# Designing a minibinder for a PilZ domain-containing protein

How does a binder grip a surface that is both charged and oily? This site on a PilZ domain-containing protein from Domibacillus combines a helical stretch rich in lysine and arginine with loops bearing aromatic rings, and water competes for every polar group. All structures and effects described here come from a structural model, so they are plausible predictions that no experiment has checked.

Target sequence: MYYKRQETFRYSFSEPIPTICEVYVHKGGVKEKVQSFQSYILDLSPNGMKIASKTDIELRDEYILTCPVQLSDTLIHFTGKMIRKRYAGTSFEYGIQSDDHEELKKQIIVSLKTYSKEQMKKRRHYN

Starting binder: QIAEFLATFDPDSEKGLFAFNYIQGSGKEDYNPEAAKEFFDVSDEEMEIIVEEAEKVLEEEAQ

Backbone model:
Amino acid sequence: MYYKRQETFRYSFSEPIPTICEVYVHKGGVKEKVQSFQSYILDLSPNGMKIASKTDIELRDEYILTCPVQLSDTLIHFTGKMIRKRYAGTSFEYGIQSDDHEELKKQIIVSLKTYSKEQMKKRRHYN
Amino acid sequence: QIAEFLATFDPDSEKGLFAFNYIQGSGKEDYNPEAAKEFFDVSDEEMEIIVEEAEKVLEEEAQ
């Protein structure tokens, strides 16, 4: 019961990645931006991510979130829905479920592996 | 020492990437090493060996 099975791996960033996220809704068949906000990506997986922000956003089923995620030389256009919100003292943490889009999932996997290789090379060298 | 431990791996290898990920994540509440093993395509046997050595290195750094 306590055990929670994770479908995919979550990569935790030692330095959270800054991003400006945008929130959209559909009105009358048109996608309309509601707001944008500064956030920091705490972890990323093919199925979602966790972000931190000082911006208080009400979770609504109609909200669609887009976040540019810069990993090394790759810019990932992450899209998804905000499914969880937690107050973490001085900021909010949001859980984001990625859209079920095969190309996005593949891009996240490849980019995380490339990013990990670069970070490992930096960590190995002590001079 | 962590840097020396990581240097024993090929940085392009799945074992190396898993080892690095374990070092970064093992202290975190929601870290799932089984998910990391599958993500980096590491066998159960390889994971056990890497984790045992990584834990020794992490314990040394904490002391």

Residues belong to the binder unless labelled as the target's. Each variant is made from the running best, initially the starting binder, and compared with it.

## Variant 1

What follows from A3->S + A7->G + L17->F + N32->H? L17 rests against target S116 and K117, both alanines graze the target around its R124, and N32 has no lasting contact.

Prediction: The swaps are predicted to destabilize the complex greatly, leaving no reliable binding arrangement. Phenylalanine may crowd the target helix, or glycine may loosen the binder's first helix.

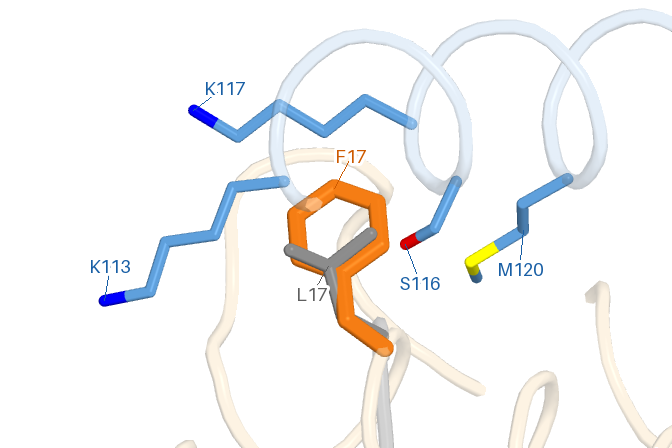
L17->F, with the old side chain gray, the new one orange, and target K113, S116, K117 and M120 blue. The close-ups each come from a single predicted structure, whose polar contacts are dashed; the description keeps to bonds found in a majority of the models.

## Variant 2

The backbone of binder F9 hydrogen-bonds to target R124, while F39 nestles among target F9, I109, L112 and K113. How does F9->D + F39->I fare?

Prediction: A large reduction in affinity is expected, and the binder cannot be placed with confidence. Isoleucine may fail to fill the hydrophobic space occupied by F39, though the aspartate could also contribute.

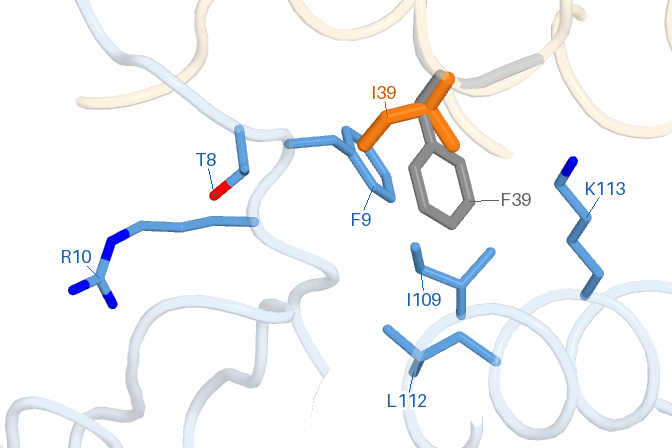
F39->I, overlaid on the earlier pose, with target T8, F9, R10, I109, L112 and K113.

## Variant 3

What about F9->E + A35->Y? Binder F9 bonds through its backbone to target R124, and A35, in helix 3, touches target F9.

Prediction: This pair is predicted to destabilize the complex severely, with no dependable docking. Tyrosine may be too bulky for the alanine's place, but its effect is not isolated.

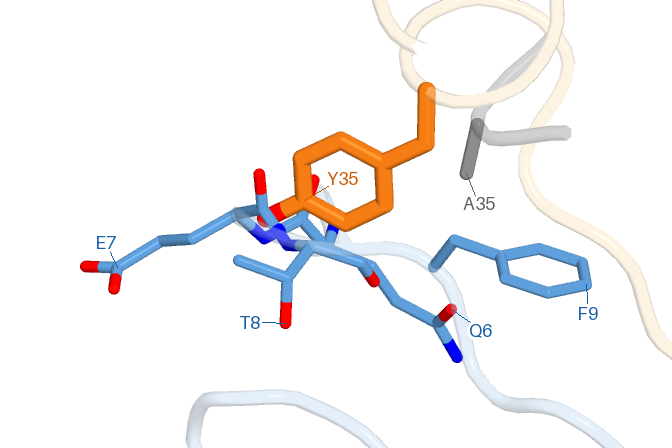
A35->Y, overlaid on the earlier pose, with target Q6, E7, T8 and F9.

## Variant 4

L6 lies against target M120, R123 and R124, P11 against target K121 and R124, and L17 against target S116 and K117. Q24 hydrogen-bonds to target Y11. What does L6->Y + P11->D + L17->S + Q24->I do?

Prediction: It is expected to reduce affinity sharply, and no clear binding mode emerges. Three nonpolar contacts with the target helix change together, which probably disrupts their fit.

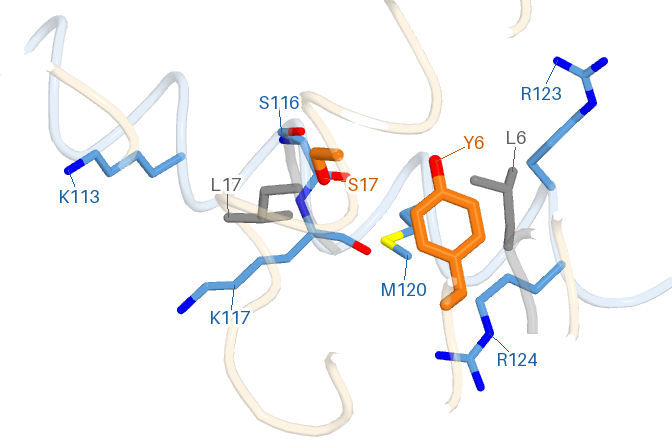
L17->S and L6->Y, overlaid on the earlier pose, with target K113, S116, K117, M120, R123 and R124.

## Variant 5

A7 only brushes target R124, and Q24, in helix 2, hydrogen-bonds to target Y11. What is the effect of A7->K + Q24->E?

Prediction: The pair is predicted to stabilize the complex and joins the running best. K7 lies along target R124, E24 forms a salt bridge with target R123, and K28 gains a hydrogen bond to target S12. An acid suits this basic helix, and lysine's long hydrocarbon stem offers more surface than alanine, so either swap may help.

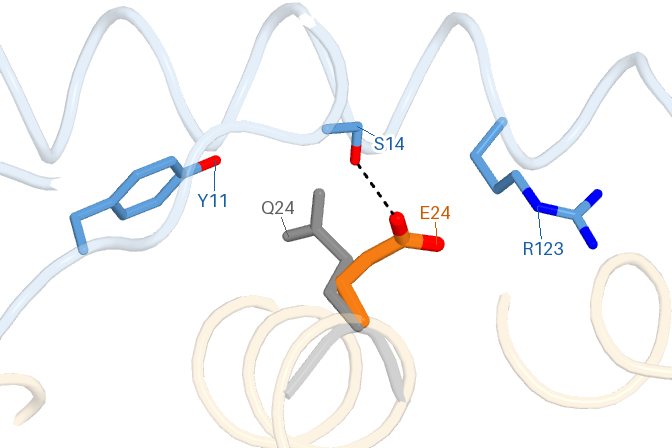
Q24->E with target Y11, S14 and R123.

## Variant 6

How does Q1->V + A3->F + D10->E + A35->S compare? Q1 has no stable partner, A3 touches target R124, D10 skims that arginine, and A35 meets target F9.

Prediction: Reduced affinity is expected. F3 reaches target N127 and F40 gains target S116, but P11 loses target K121 and K28 loses its hydrogen bond. Those losses, or a polar serine against target F9, may outweigh the gains.

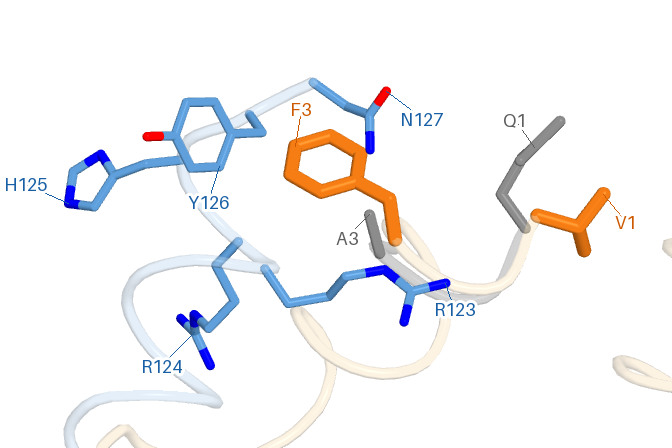
A3->F and Q1->V with target R123, R124, H125, Y126 and N127.

## Variant 7

L6 and K7 lean on the target helix, D12 pairs with target K121, and K28 hydrogen-bonds to target S12. What happens with L6->R + K7->W + D12->Q + K28->N?

Prediction: Strong destabilization is predicted, and the binder's position becomes uncertain. Placing arginine beside target R123 and R124 while removing an acid plausibly creates repulsion.

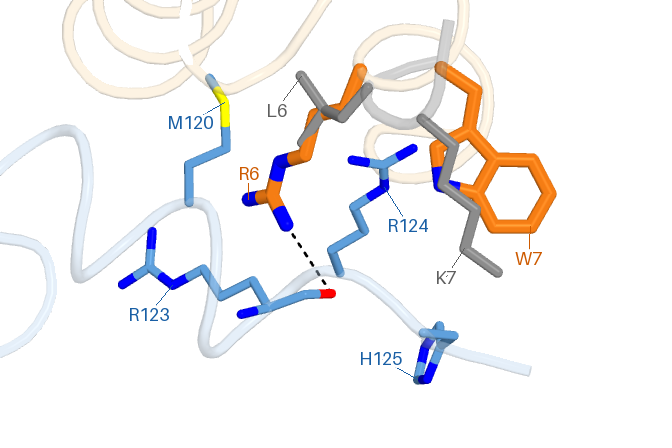
L6->R and K7->W with target M120, R123, R124 and H125.

## Variant 8

What does F9->E + F40->Y bring? Binder F9 has its backbone bond to target R124, and F40 sits against target F9.

Prediction: These swaps are expected to reduce affinity. Yet E9 keeps the backbone bond, Y40 adds target K113, P11 adds target M120, and D12 and E14 form salt bridges with target K117 and K113, respectively. The contacts do not explain the decline.

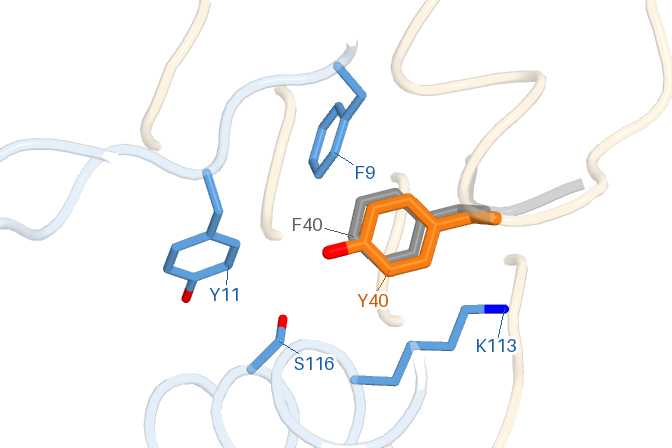
F40->Y with target F9, Y11, K113 and S116.

## Variant 9

L6 and F20, from neighboring helices, both press on target M120 and R123. How does the complex respond to L6->F + F20->A?

Prediction: It is predicted to be greatly destabilized, with no trustworthy placement of the binder. Alanine probably leaves a gap that a ring at position 6 cannot fill, and that ring may itself fit poorly.

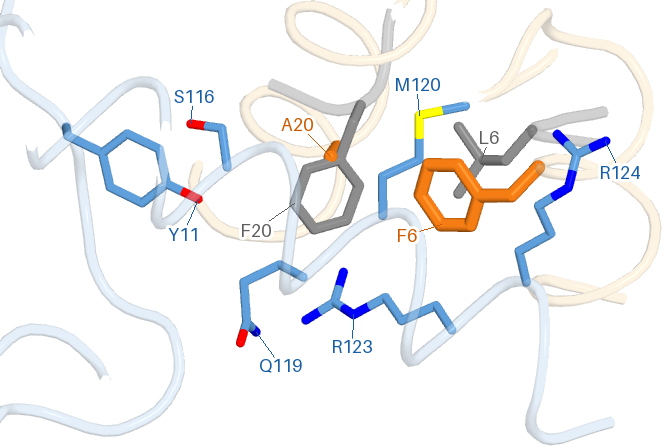
L6->F and F20->A with target Y11, S116, Q119, M120, R123 and R124.

## Variant 10

K28, in a loop, hydrogen-bonds to target S12, while E38 has no regular target contact. What comes of K28->D + E38->D?

Prediction: Affinity is expected to stay about level, so the running best is retained. The hydrogen bond disappears and D41 gains a salt bridge with target K113. These changes may cancel, or both may matter little.

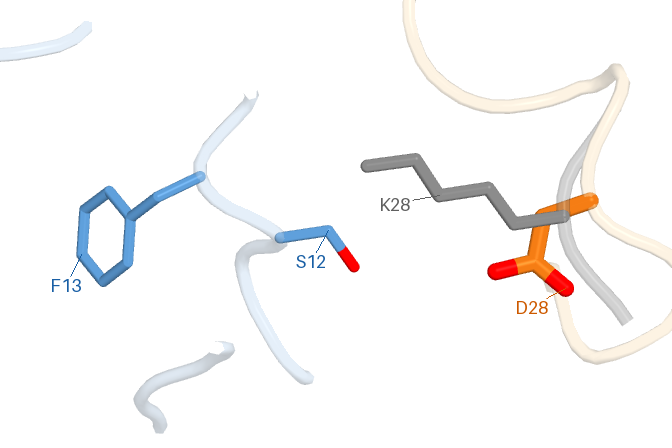
K28->D with target S12 and F13.

## Variant 11

What results from A3->S + K7->Y + D12->A + F40->D? A3 and K7 touch target R124, D12 pairs with target K121, and F40 contacts target F9.

Prediction: The set is expected to reduce affinity drastically, and the modelled arrangement is unreliable. Burying aspartate against an aromatic ring is a likely cost, perhaps compounded by removing the salt bridge.

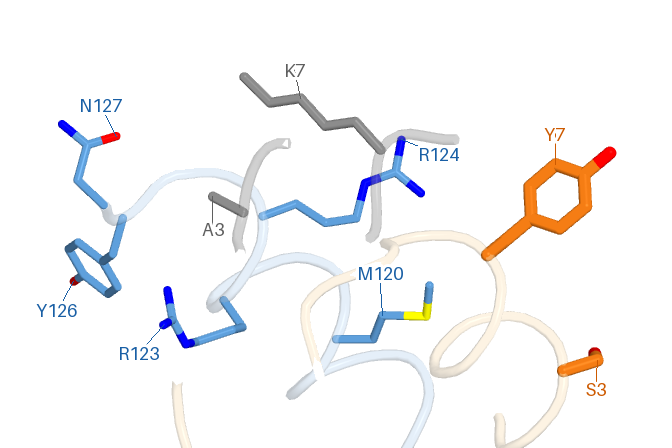
K7->Y and A3->S, overlaid on the earlier pose, with target M120, R123, R124, Y126 and N127.

## Variant 12

In helix 2, N21 touches target F9 and G25 makes no persistent contact. How does N21->V + G25->F perform?

Prediction: Enhanced affinity is expected, and both swaps are carried forward. V21 keeps the contact, F25 spreads over target F9, Y11 and S12, and Y31 also meets target F9. D12 and E14 gain salt bridges with target K117 and K113, while K28 loses its hydrogen bond. Fuller nonpolar coverage of the target's aromatic loop is the likely benefit.

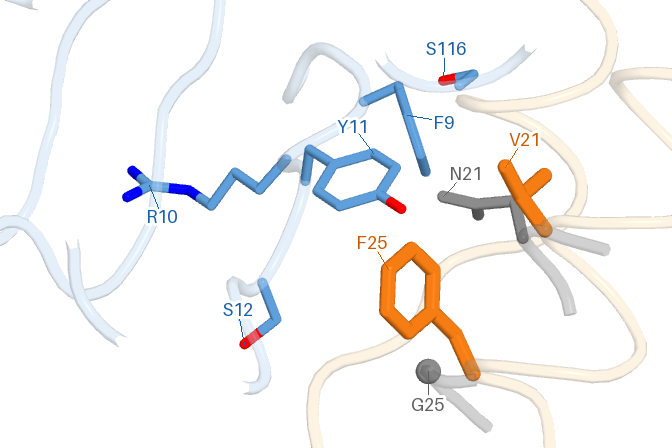
N21->V and G25->F with target F9, R10, Y11, S12 and S116.

## Variant 13

F20 spans target S116, Q119, M120 and R123, whereas E61, in helix 4, has no settled contact. What follows from F20->I + E61->Y?

Prediction: The pair is predicted to destabilize the complex substantially. I20 no longer reaches target S116, and Y61 merely grazes target N127. Together with variant 9, this suggests that position 20 needs a broad ring, although neither variant changes it alone.

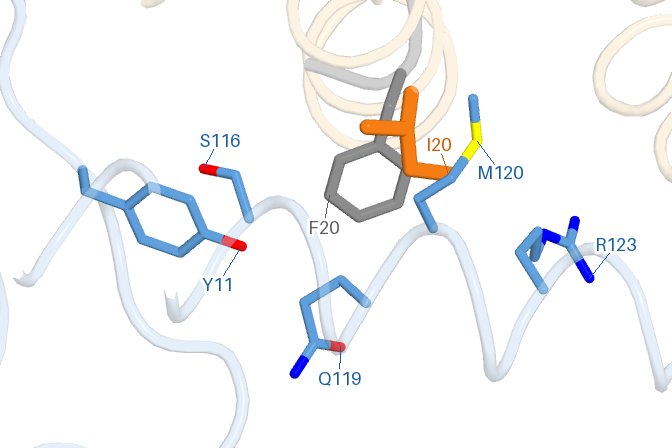
F20->I with target Y11, S116, Q119, M120 and R123.

## Variant 14

What does Q1->S + F9->Y + E14->P + K15->Q do? Q1 brushes target N127, binder F9 bonds to target R124, E14 pairs with target K113, and K15 has no steady partner.

Prediction: The combination is predicted to stabilize the complex and becomes the running best. Y9 preserves the backbone bond and P11 gains target M120, but S1, P14 and Q15 make no lasting contacts. With a salt bridge lost, the contacts hardly explain the gain. Proline near the start of helix 2 might steady the local backbone.

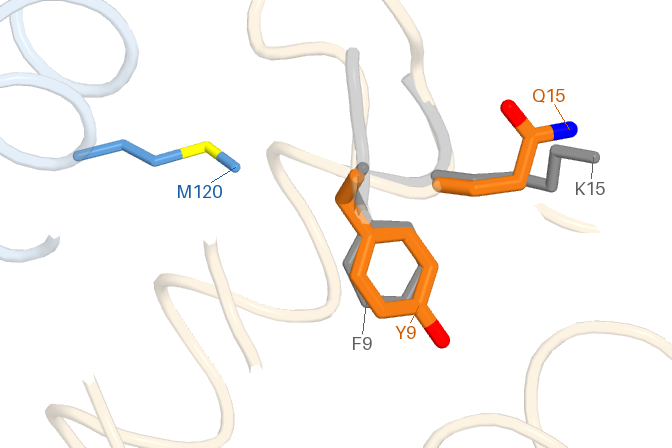
F9->Y and K15->Q with target M120.

## Variant 15

I2 rests on target R123, and F40 on target F9 and K113. What is the effect of I2->V + F40->I?

Prediction: A steep reduction in affinity is expected. V2 keeps its contact, but I40 disengages, A35 loses target T8 and F39 loses target P46. Helix 3 probably depends on the reach and shape of the F40 ring.

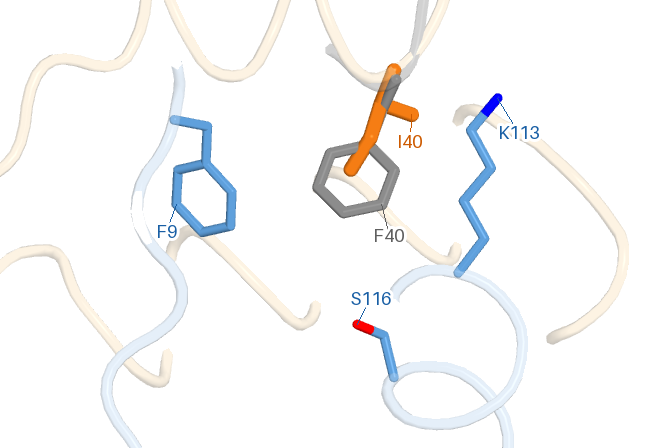
F40->I with target F9, K113 and S116.

## Variant 16

L6 sits among target M120, R123 and R124, and Y31 touches target F9. How does L6->H + Y31->L turn out?

Prediction: The swaps are predicted to destabilize the complex greatly. H6 makes only glancing contact, L31 leaves the target, and I2, A3 and K7 lose their hold on the target's arginines. A35 gains target F9 and F40 gains target S116, apparently too little to compensate. Polar histidine may anchor helix 1 less well than leucine.

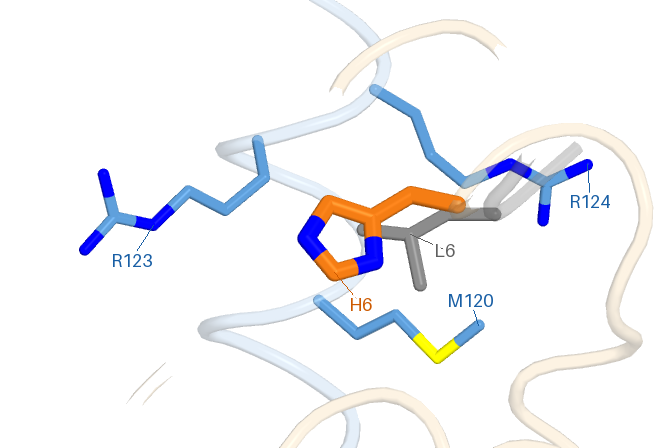
L6->H with target M120, R123 and R124.

## The resulting design

Variant 14 is the overall best, carrying Q1->S + A7->K + F9->Y + E14->P + K15->Q + N21->V + Q24->E + G25->F. Its interface is modelled with confidence, and the swaps together are expected to enhance affinity greatly over the start.

Final binder: SIAEFLKTYDPDSPQGLFAFVYIEFSGKEDYNPEAAKEFFDVSDEEMEIIVEEAEKVLEEEAQ

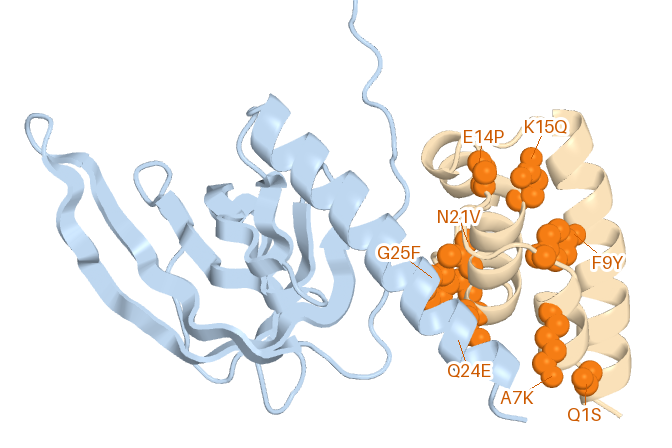
The whole final complex, with the target pale blue, the binder pale orange and side chains that differ from the start as orange spheres.

## What this target wants from a binder

The predictions favor nonpolar coverage of two patches. On the target helix, L6 and F20 cover the area around target M120 and R123, supported by I2, K7, P11 and L17. Around target F9, they favor rings at binder positions 25, 31, 39 and 40, with compact side chains at 21, 35 and 36.

Acids complement this packing: D12, E24 and D41 pair with target K117, R123 and K113, respectively. Binder position 9 bonds through its backbone, yet fares best in variants that keep it aromatic.

Because swaps always come in groups, individual preferences remain inferences. Still, the predictions argue against replacing L6 or L17, removing the rings at 20, 39 or 40, or assuming that extra salt bridges guarantee a better design.